Designing a minibinder against argininosuccinate synthase

Our target is argininosuccinate synthase, or possibly one domain of it, with this sequence: MKIVIANESHYKYAQIISDTITESAKVRGTGIAQRTPEYIIKRLQNGNAVIALDGEKFAGFCYIEVWGNKNFVANSGLIVHPDFRKQGLAKKIKKAVFELSKKKFPDAKIFGITTGLPVMKMNYELGYKPVTFSELTDDPEFWKGCQTCKNFDILTRTERKMCLCTGMLYDPEASKYKSRKLNGKAFQRLKEMKQNLFLKKKNK

The site is a broad surface of helices, loops and strands, where hydrophobic patches lie among charged side chains. We approach it with a minibinder of 77 residues in three helices, starting from this sequence: QITEDEILDIFEKYATKLFEHFIDEDFDEEEKERFFKFLVDLFFNIVEQAEGFSLEELEEFFAQLVEQMIKEADQYQ

Structure prediction before any mutation:
């Protein structure tokens, strides 16, 4: 298994990448927009994508989007071909594109919107934190995609207070993160919950 | 108006469900700690955005969120 920065030698994978993204979007219904093969080829040209290959077989893909006049970048289109799932490949691809993002855009905040717990966990391990949407880019082109999401009615119904998508942010100036304050009873209750949860066994 | 205990009851319910679904014997203590801290950060970030919600609306939101998280997990495993 090889994970590399994509280039023009990978154009032959544009259709299977597009198809795999489209299929993933149908299952999730949120957080990932359709991409044409032409759009994918453009991402391969820019050096802003990583591709995973097993020999010549397509295994996975992710790319960088630049938003907010280069103040923000997103890692988008994270997908693993069904034949290569359950091998930890998504985490390796996400790590690779995250490191590429830091190298190419060292002053940018790195963010994502996701509905999937595995992506949230990978992001949290990399140093992302859950944030409000007001802390993300205000670029209207980025938010345009929310109109095609099945959760768009939740935003409308709640007058834009709530969404099932989770925003996560990596700030290169991590010292700006503030700890949440809880009263003593709340803190003690969370501590007890943690202890009880850590004793549980998976029964599935 | 939702009390702090009611908020913590919702958190306990859904954190328990996520732990039961995603925790297995391969998680070491550091991974469990990180996962719990992530769930606390996620949950309270949502609660802070949910000003004006009834208790029923907040629970329904978390029920849908957790259902979606579980459904999508199979794509990345």
């Amino acid at each position: 298994m090889k994970i590399v920065i994509a280039n023009e030698s990978h154009y032959k994978y544009a259709q299977i990448i597009s198809d795999t993204i489209t299929e993933s979007a149908k299952v999730r219904g949120t957080g990932i927009a359709q991409r044409t093969p032409e759009y994918i080829i453009k991402r391969l040209q820019n050096g802003n994508a990583v591709i995973a290959l097993d020999g010549e077989k397509f295994a996975g893909f992710c790319y960088i989007e630049v938003w907010g006049n280069k103040n923000f970048v997103a890692n988008s289109g994270l997908i693993v071909h069904p034949d290569f799932r359950k091998q930890g490949l998504a985490k390796k691809i996400k790590k690779a594109v995250f490191e590429l993002s830091k190298k190419k855009f060292p002053d940018a905040k790195i963010f994502g919107i996701t509905t999937g717990l595995p992506v949230m966990k990978m992001n949290y391990e990399l140093g992302y934190k859950p944030v409000t949407f007001s802390e993300l880019t205000d670029d209207p082109e980025f938010w345009k995609g929310c109109q095609t999401c099945k959760n768009f009615d939740i935003l409308t119904r709640t007058e834009r207070k709530m969404c099932l998508c989770t925003g996560m942010l990596y700030d290169p100036e991590a010292s700006k993160y503030k700890s949440r304050k809880l009263n003593g009873k709340a803190f003690q209750r969370l501590k007890e919950m943690k202890q009880n949860l850590f004793l549980k066994k998976k029964n599935k | 108006q939702i009390t702090e205990d009611e908020i913590l009851d919702i958190f306990e319910k859904y954190a328990t469900k996520l732990f039961e679904h995603f925790i297995d014997e391969d998680f070491d203590e550091e991974e469990k700690e990180r996962f719990f801290k992530f769930l606390v950060d996620l949950f309270f970030n949502i609660v802070e955005q949910a000003e004006g919600f009834s208790l029923e609306e907040l629970e329904e939101f978390f029920a849908q969120l957790v259902e979606q998280m579980i459904k999508e997990a199979d794509q990345y495993q």

Every structure and binding effect here is computed, with none measured. The binder's first helix lies along the target helix carrying Arg189 and Leu197, its second crosses the target's Tyr124 and Pro130, and its third reaches the target's Leu164 and Arg28. Each step mutates the best design so far, which we call the parent.

We begin with I23V+Q75L, which ranks level with the parent and is set aside. The binder's Ile23, in a loop, only grazes target Lys202, and valine has no lasting contact. On the third helix, Leu75 gives up glutamine's hydrogen bond to target Arg28 and rests against target Ser24 and Val27. Polar contacts appear elsewhere, so gains and losses may cancel.

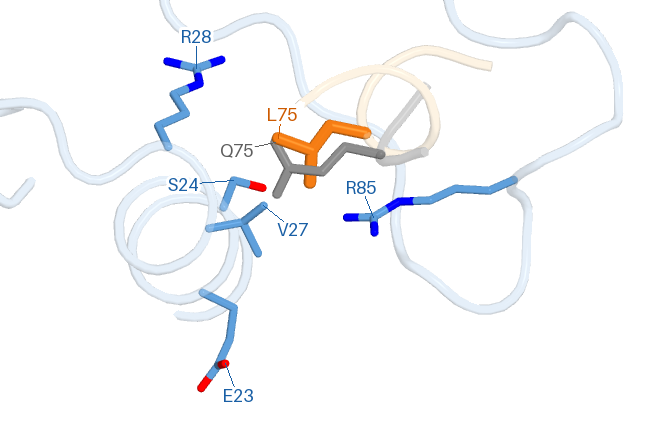
Q75L near target Ser24, Val27 and Arg28, with the old side chain gray, the new one orange and target residues blue. In every panel, a dashed line is a polar contact in that particular model; the text goes by what most predictions agree on, which may be fewer bonds.

Next is E33H+G52Y, and the calculation shows no real preference, so the parent stays. Binder position 33 trades its salt bridge with target Lys194 for a hydrogen bond. In a binder loop, Tyr52 reaches where glycine had no stable contact, forming hydrogen bonds with target Arg157, Glu159 and Lys161. Added contacts, then, need not improve predicted binding.

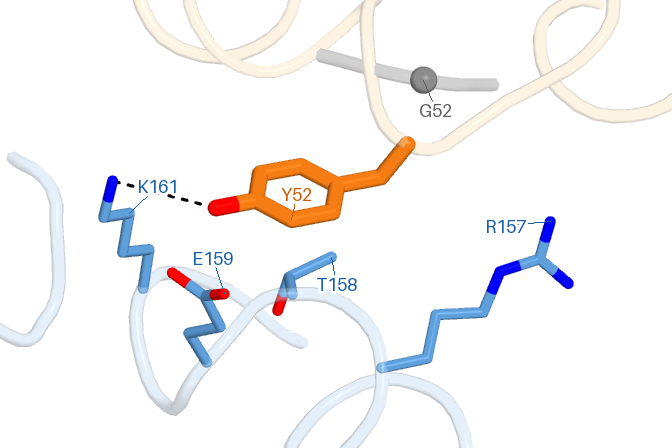
G52Y beside target Arg157, Thr158, Glu159 and Lys161.

E29D+D41A is predicted to weaken binding and is dropped. Binder residue 29 just brushes target Phe198 in either form. The binder's Asp41, midway along the second helix, hydrogen bonds to target Tyr124 and Tyr177 and pairs with target Arg180, whereas alanine keeps only the contact with target Pro130. Losing that carboxylate is the likelier cause, though the mutations are not tested apart.

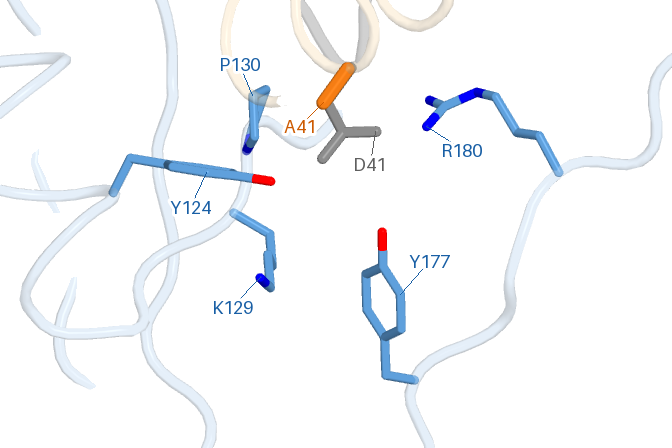
D41A among target Tyr124, Pro130, Tyr177 and Arg180.

With E33R+F44T, the design ranks lower, and we keep the parent. The binder's Glu33 forms a salt bridge with target Lys194, and arginine puts a like charge there instead. Binder Thr44 still meets target Arg180, but offers less surface than phenylalanine, and that arginine's salt bridge to binder Asp41 disappears. Repulsion, poorer packing or both could be responsible.

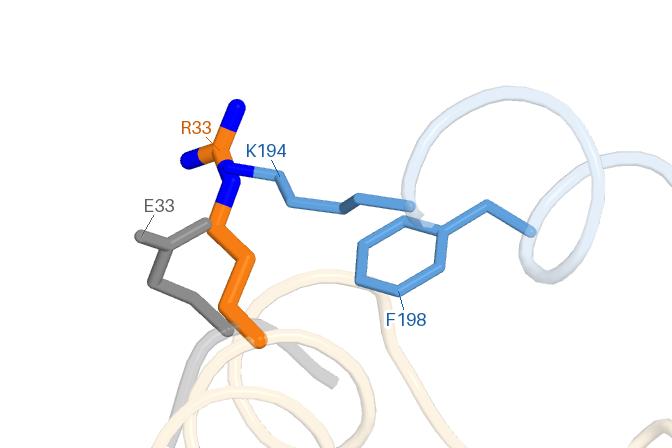
E33R with target Lys194 and Phe198.

The following step, N45Y+M69V, is disfavored by the calculation and discarded. The binder's Tyr45 keeps asparagine's contacts with target Pro130 and Val131, adds target Thr132 and hydrogen bonds to target Glu135. On the third helix, however, Val69 touches only target Leu117, where methionine also reaches target Met120. The lost hydrophobic contact may outweigh the additions, or tyrosine may itself fit poorly.

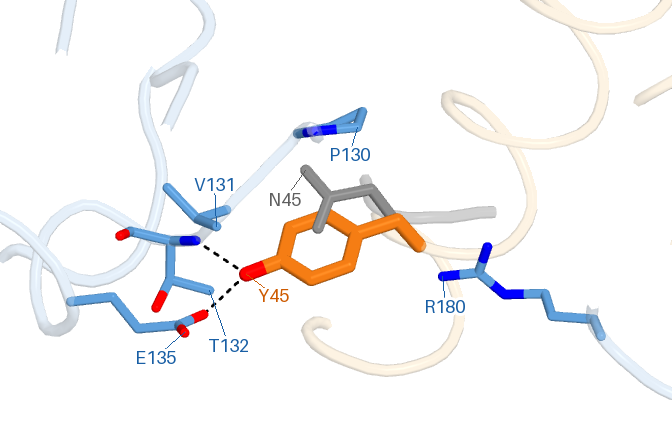
N45Y alongside target Pro130, Val131, Thr132 and Glu135.

Now take F38S+N45L, which ranks far lower and is rejected. In the parent, the binder's Phe38 sits in a hydrophobic patch of target Leu117, Met120, Tyr124, Pro130 and Met168. Small, polar serine would presumably leave it uncovered, while leucine removes the polar group at binder position 45. The mutant cannot be placed reliably on the target, so this reasoning rests on the old contacts alone.

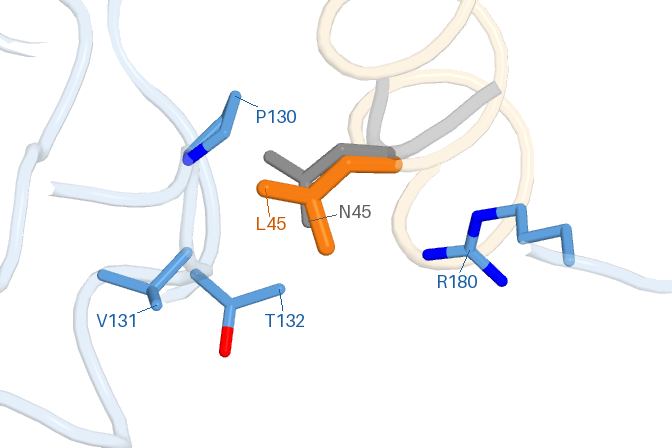
N45L shown with target Pro130, Val131, Thr132 and Arg180.

N45T+Q75L leaves predicted binding essentially unchanged, and neither mutation is carried forward from this step. The binder's Thr45 lies against target Pro130 and Val131, as asparagine does, and adds a hydrogen bond to target Arg180. Binder Leu75 again exchanges a hydrogen bond to target Arg28 for contact with target Ser24. Both appear tolerated, although opposing effects could be hidden.

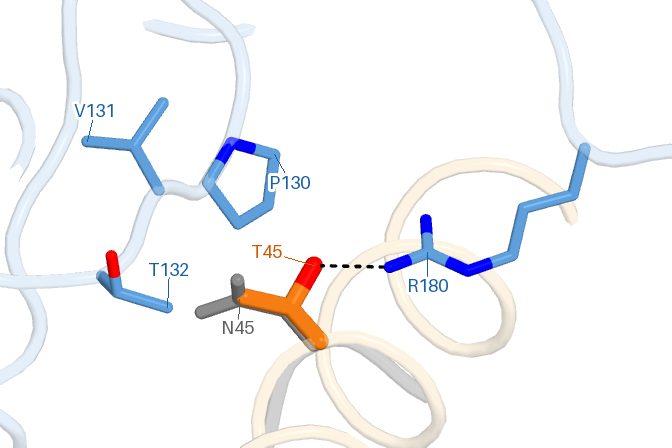
N45T next to target Pro130, Val131 and Arg180.

For T16S+Q75L, the result is a near tie, and the parent stands. On the first helix, the binder's Thr16 leans on target Leu197 and Lys200, which serine, lacking the methyl group, hardly reaches. Binder Leu75 once more settles by target Ser24 and Val27. Since every pair containing Q75L is neutral, the glutamine's hydrogen bond seems dispensable.

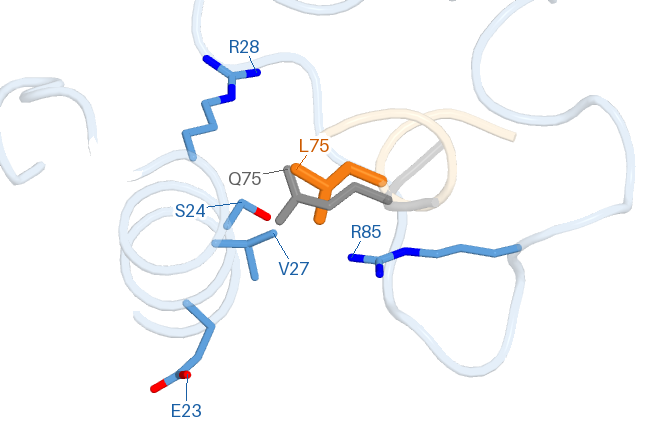
Q75L in the neighborhood of target Ser24, Val27 and Arg28.

F38V+F61Y is predicted to destabilize the complex, so we leave it behind. Of the patch that the binder's Phe38 covers, valine reaches only target Tyr124. On the third helix, Tyr61 preserves phenylalanine's contacts with target Met162, Cys163 and Leu164 and adds a hydrogen bond to the cysteine's backbone. Suspicion therefore falls on valine, which is short and a poor helix former, but the pair does not isolate it.

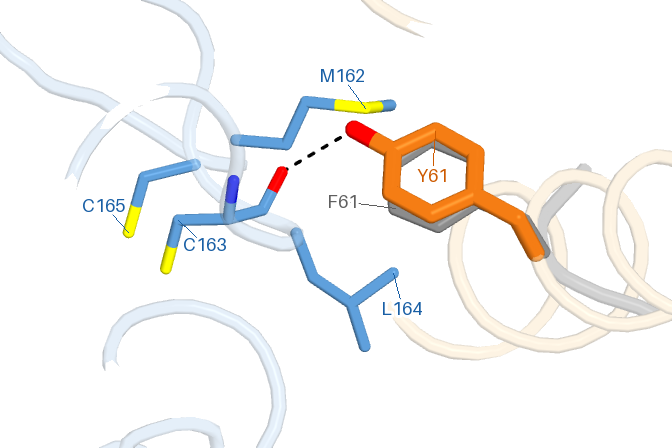
F61Y by target Met162, Cys163 and Leu164.

Then comes F38L+N45T, which is predicted to strengthen binding and becomes the parent. The binder's Leu38 lets go of target Leu117 and Met168, but holds target Met120, Tyr124 and Pro130 and adds Lys121. Binder Thr45 makes hydrogen bonds that asparagine lacks, to target Arg180 and the backbone of target Pro130. Nearby, binder Gln49 gains a hydrogen bond to the backbone of target Phe133, while binder Asp41 loses its salt bridge in this model.

Leucine is longer than valine and well suited to a helix, so it may cover the patch while letting its neighbors settle. N45T was neutral alongside Q75L, which points toward Leu38 or the combination, without proving either.

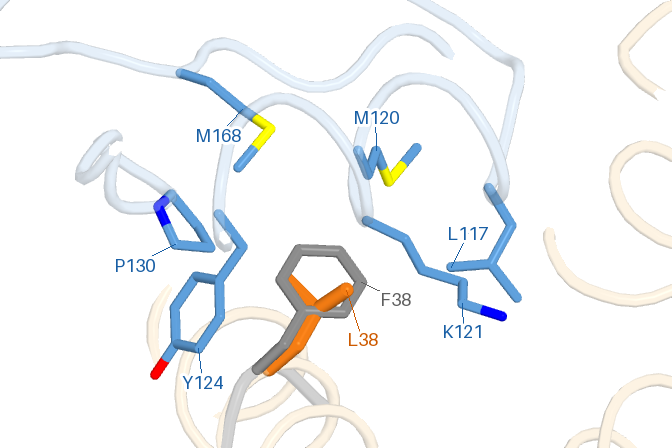
F38L amid target Leu117, Met120, Lys121, Tyr124, Pro130 and Met168.

On this parent, R34E+F61K ranks lower and is not kept. The binder's Arg34 lies against target Tyr124 and Glu125. Glutamate all but withdraws, plausibly repelled by the target's acid. Binder Lys61 hydrogen bonds to the backbone of target Cys163 but gives up the ring's packing across target Met162 to Leu164, probably a poor exchange on so nonpolar a surface.

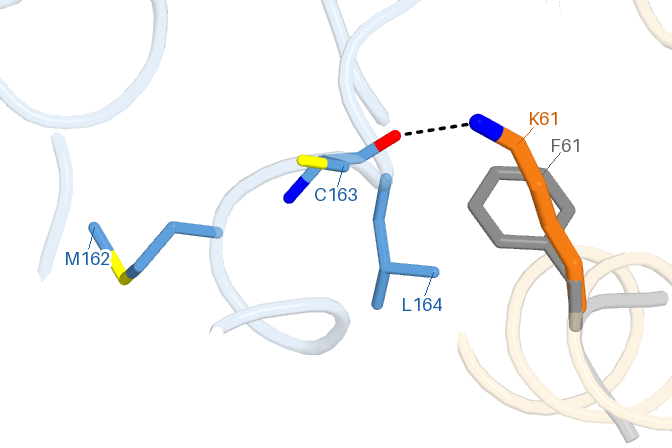
F61K with the target loop residues Met162, Cys163 and Leu164.

We turn to L42I+L65M, which is favored by the calculation and takes over as parent. The binder's Leu42 touches target Met120, Pro130 and Thr166, while isoleucine retains only Pro130. Binder Leu65 rests on target Leu164, while methionine merely skims that residue and target Thr166. The contacts do not explain the gain. Both side chains stay hydrophobic, and better packing between the binder's own helices is only a guess.

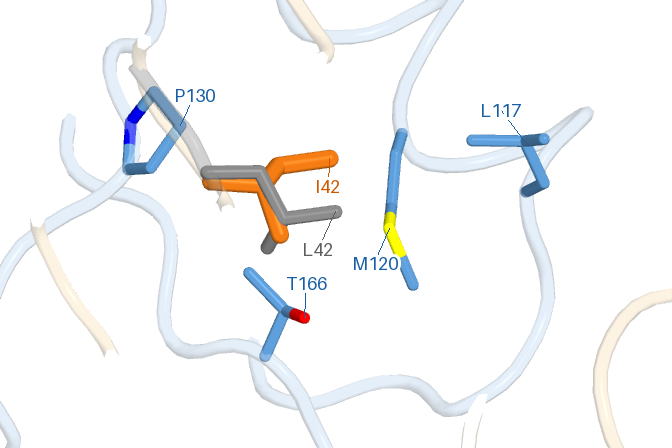
L42I near target Leu117, Met120, Pro130 and Thr166.

I23V+Q77N makes no appreciable difference to the ranking, so the parent remains. Valine loses the backbone hydrogen bond that binder Ile23 now makes to target Lys201. At the binder's tip, Asn77 loses glutamine's backbone hydrogen bond with target Lys86. These bonds, from a loop and a chain end, probably contribute little.

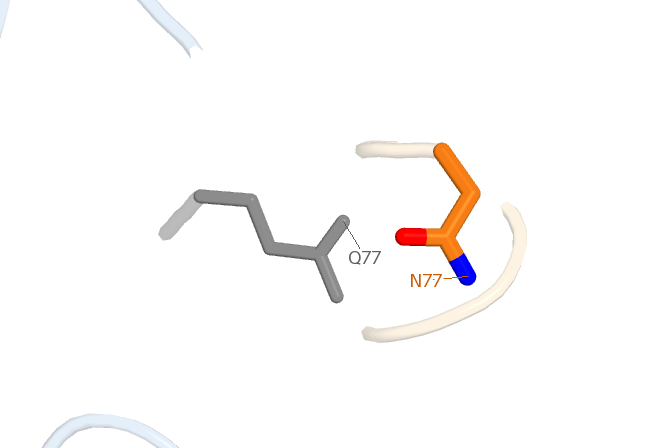
Q77N, with the old binder laid onto the new pose and no target residue near enough to draw.

The calculation next weighs R34M+Q64H and disfavors it, leaving the parent in place. The binder's Met34 keeps arginine's contact with target Tyr124 and Glu125, but cannot form its salt bridge to the glutamate. Binder His64 meets target Leu164 just as glutamine does. The missing positive charge is a reasonable suspect, consistent with R34E, although each came with a second mutation.

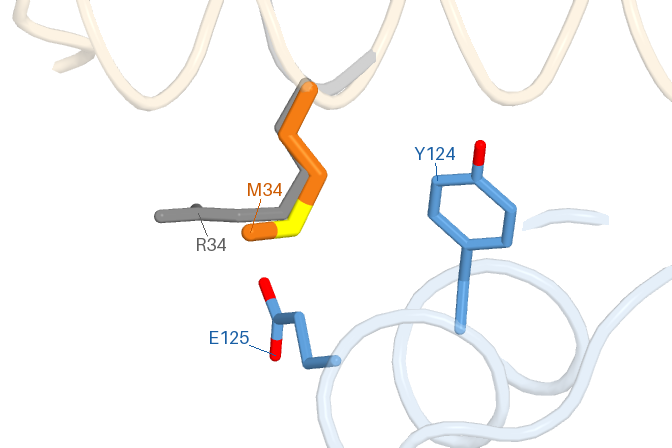
R34M beside target Tyr124 and Glu125.

L38W+Q49F ranks far below the parent and is discarded. No trustworthy arrangement of the complex emerges, so we have only the old contacts. The binder's Leu38 fits against target Met120, Lys121 and Tyr124, where tryptophan may be too bulky. Binder Gln49 hydrogen bonds to the backbone of target Phe133 and Lys161, which a phenyl ring cannot do.

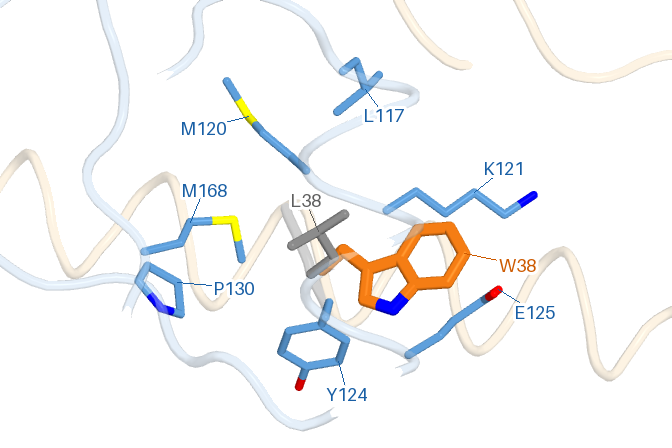
L38W shown with target Met120, Lys121, Tyr124 and their neighbors.

The best design overall thus carries F38L+L42I+N45T+L65M. It ranks far higher than the start, and its interface is predicted with confidence. Here is its sequence: QITEDEILDIFEKYATKLFEHFIDEDFDEEEKERFFKLLVDIFFTIVEQAEGFSLEELEEFFAQMVEQMIKEADQYQ

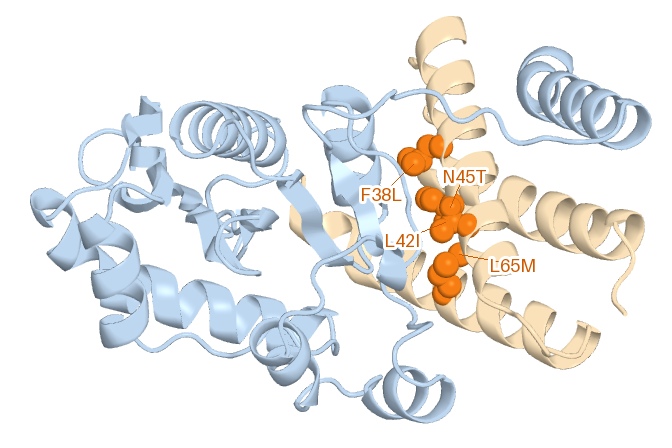
The whole final complex, with the target pale blue, the binder pale orange and side chains that differ from the start as orange spheres.

So what does this target want? The predictions favor a binder whose second helix covers the target's Met120, Tyr124 and Pro130 with medium-sized hydrophobic side chains. In the binder, Leu38 is favored together with a small, polar Thr45, and Ile42 together with Met65. Around that center, they favor keeping the binder's charges complementary: Glu33 for target Lys194, Arg34 for target Glu125 and Asp41 for target Arg180. They also support a polar binder residue 49 facing the target's backbone, and an aromatic residue 61 over target Met162 to Leu164. On the first helix, the binder's acids near target Arg189, and its Leu8, Phe11 and Phe19, persist in the model but are untested.

The calculation disfavors designs with a small or very large side chain at binder position 38, those that remove or reverse the paired charges, and the one with lysine at 61. Changes at the binder's loops and tip make little difference. Because the mutations come in pairs, each preference is an inference, but together the predictions favor matching size and charge at the center over adding contacts at the edge.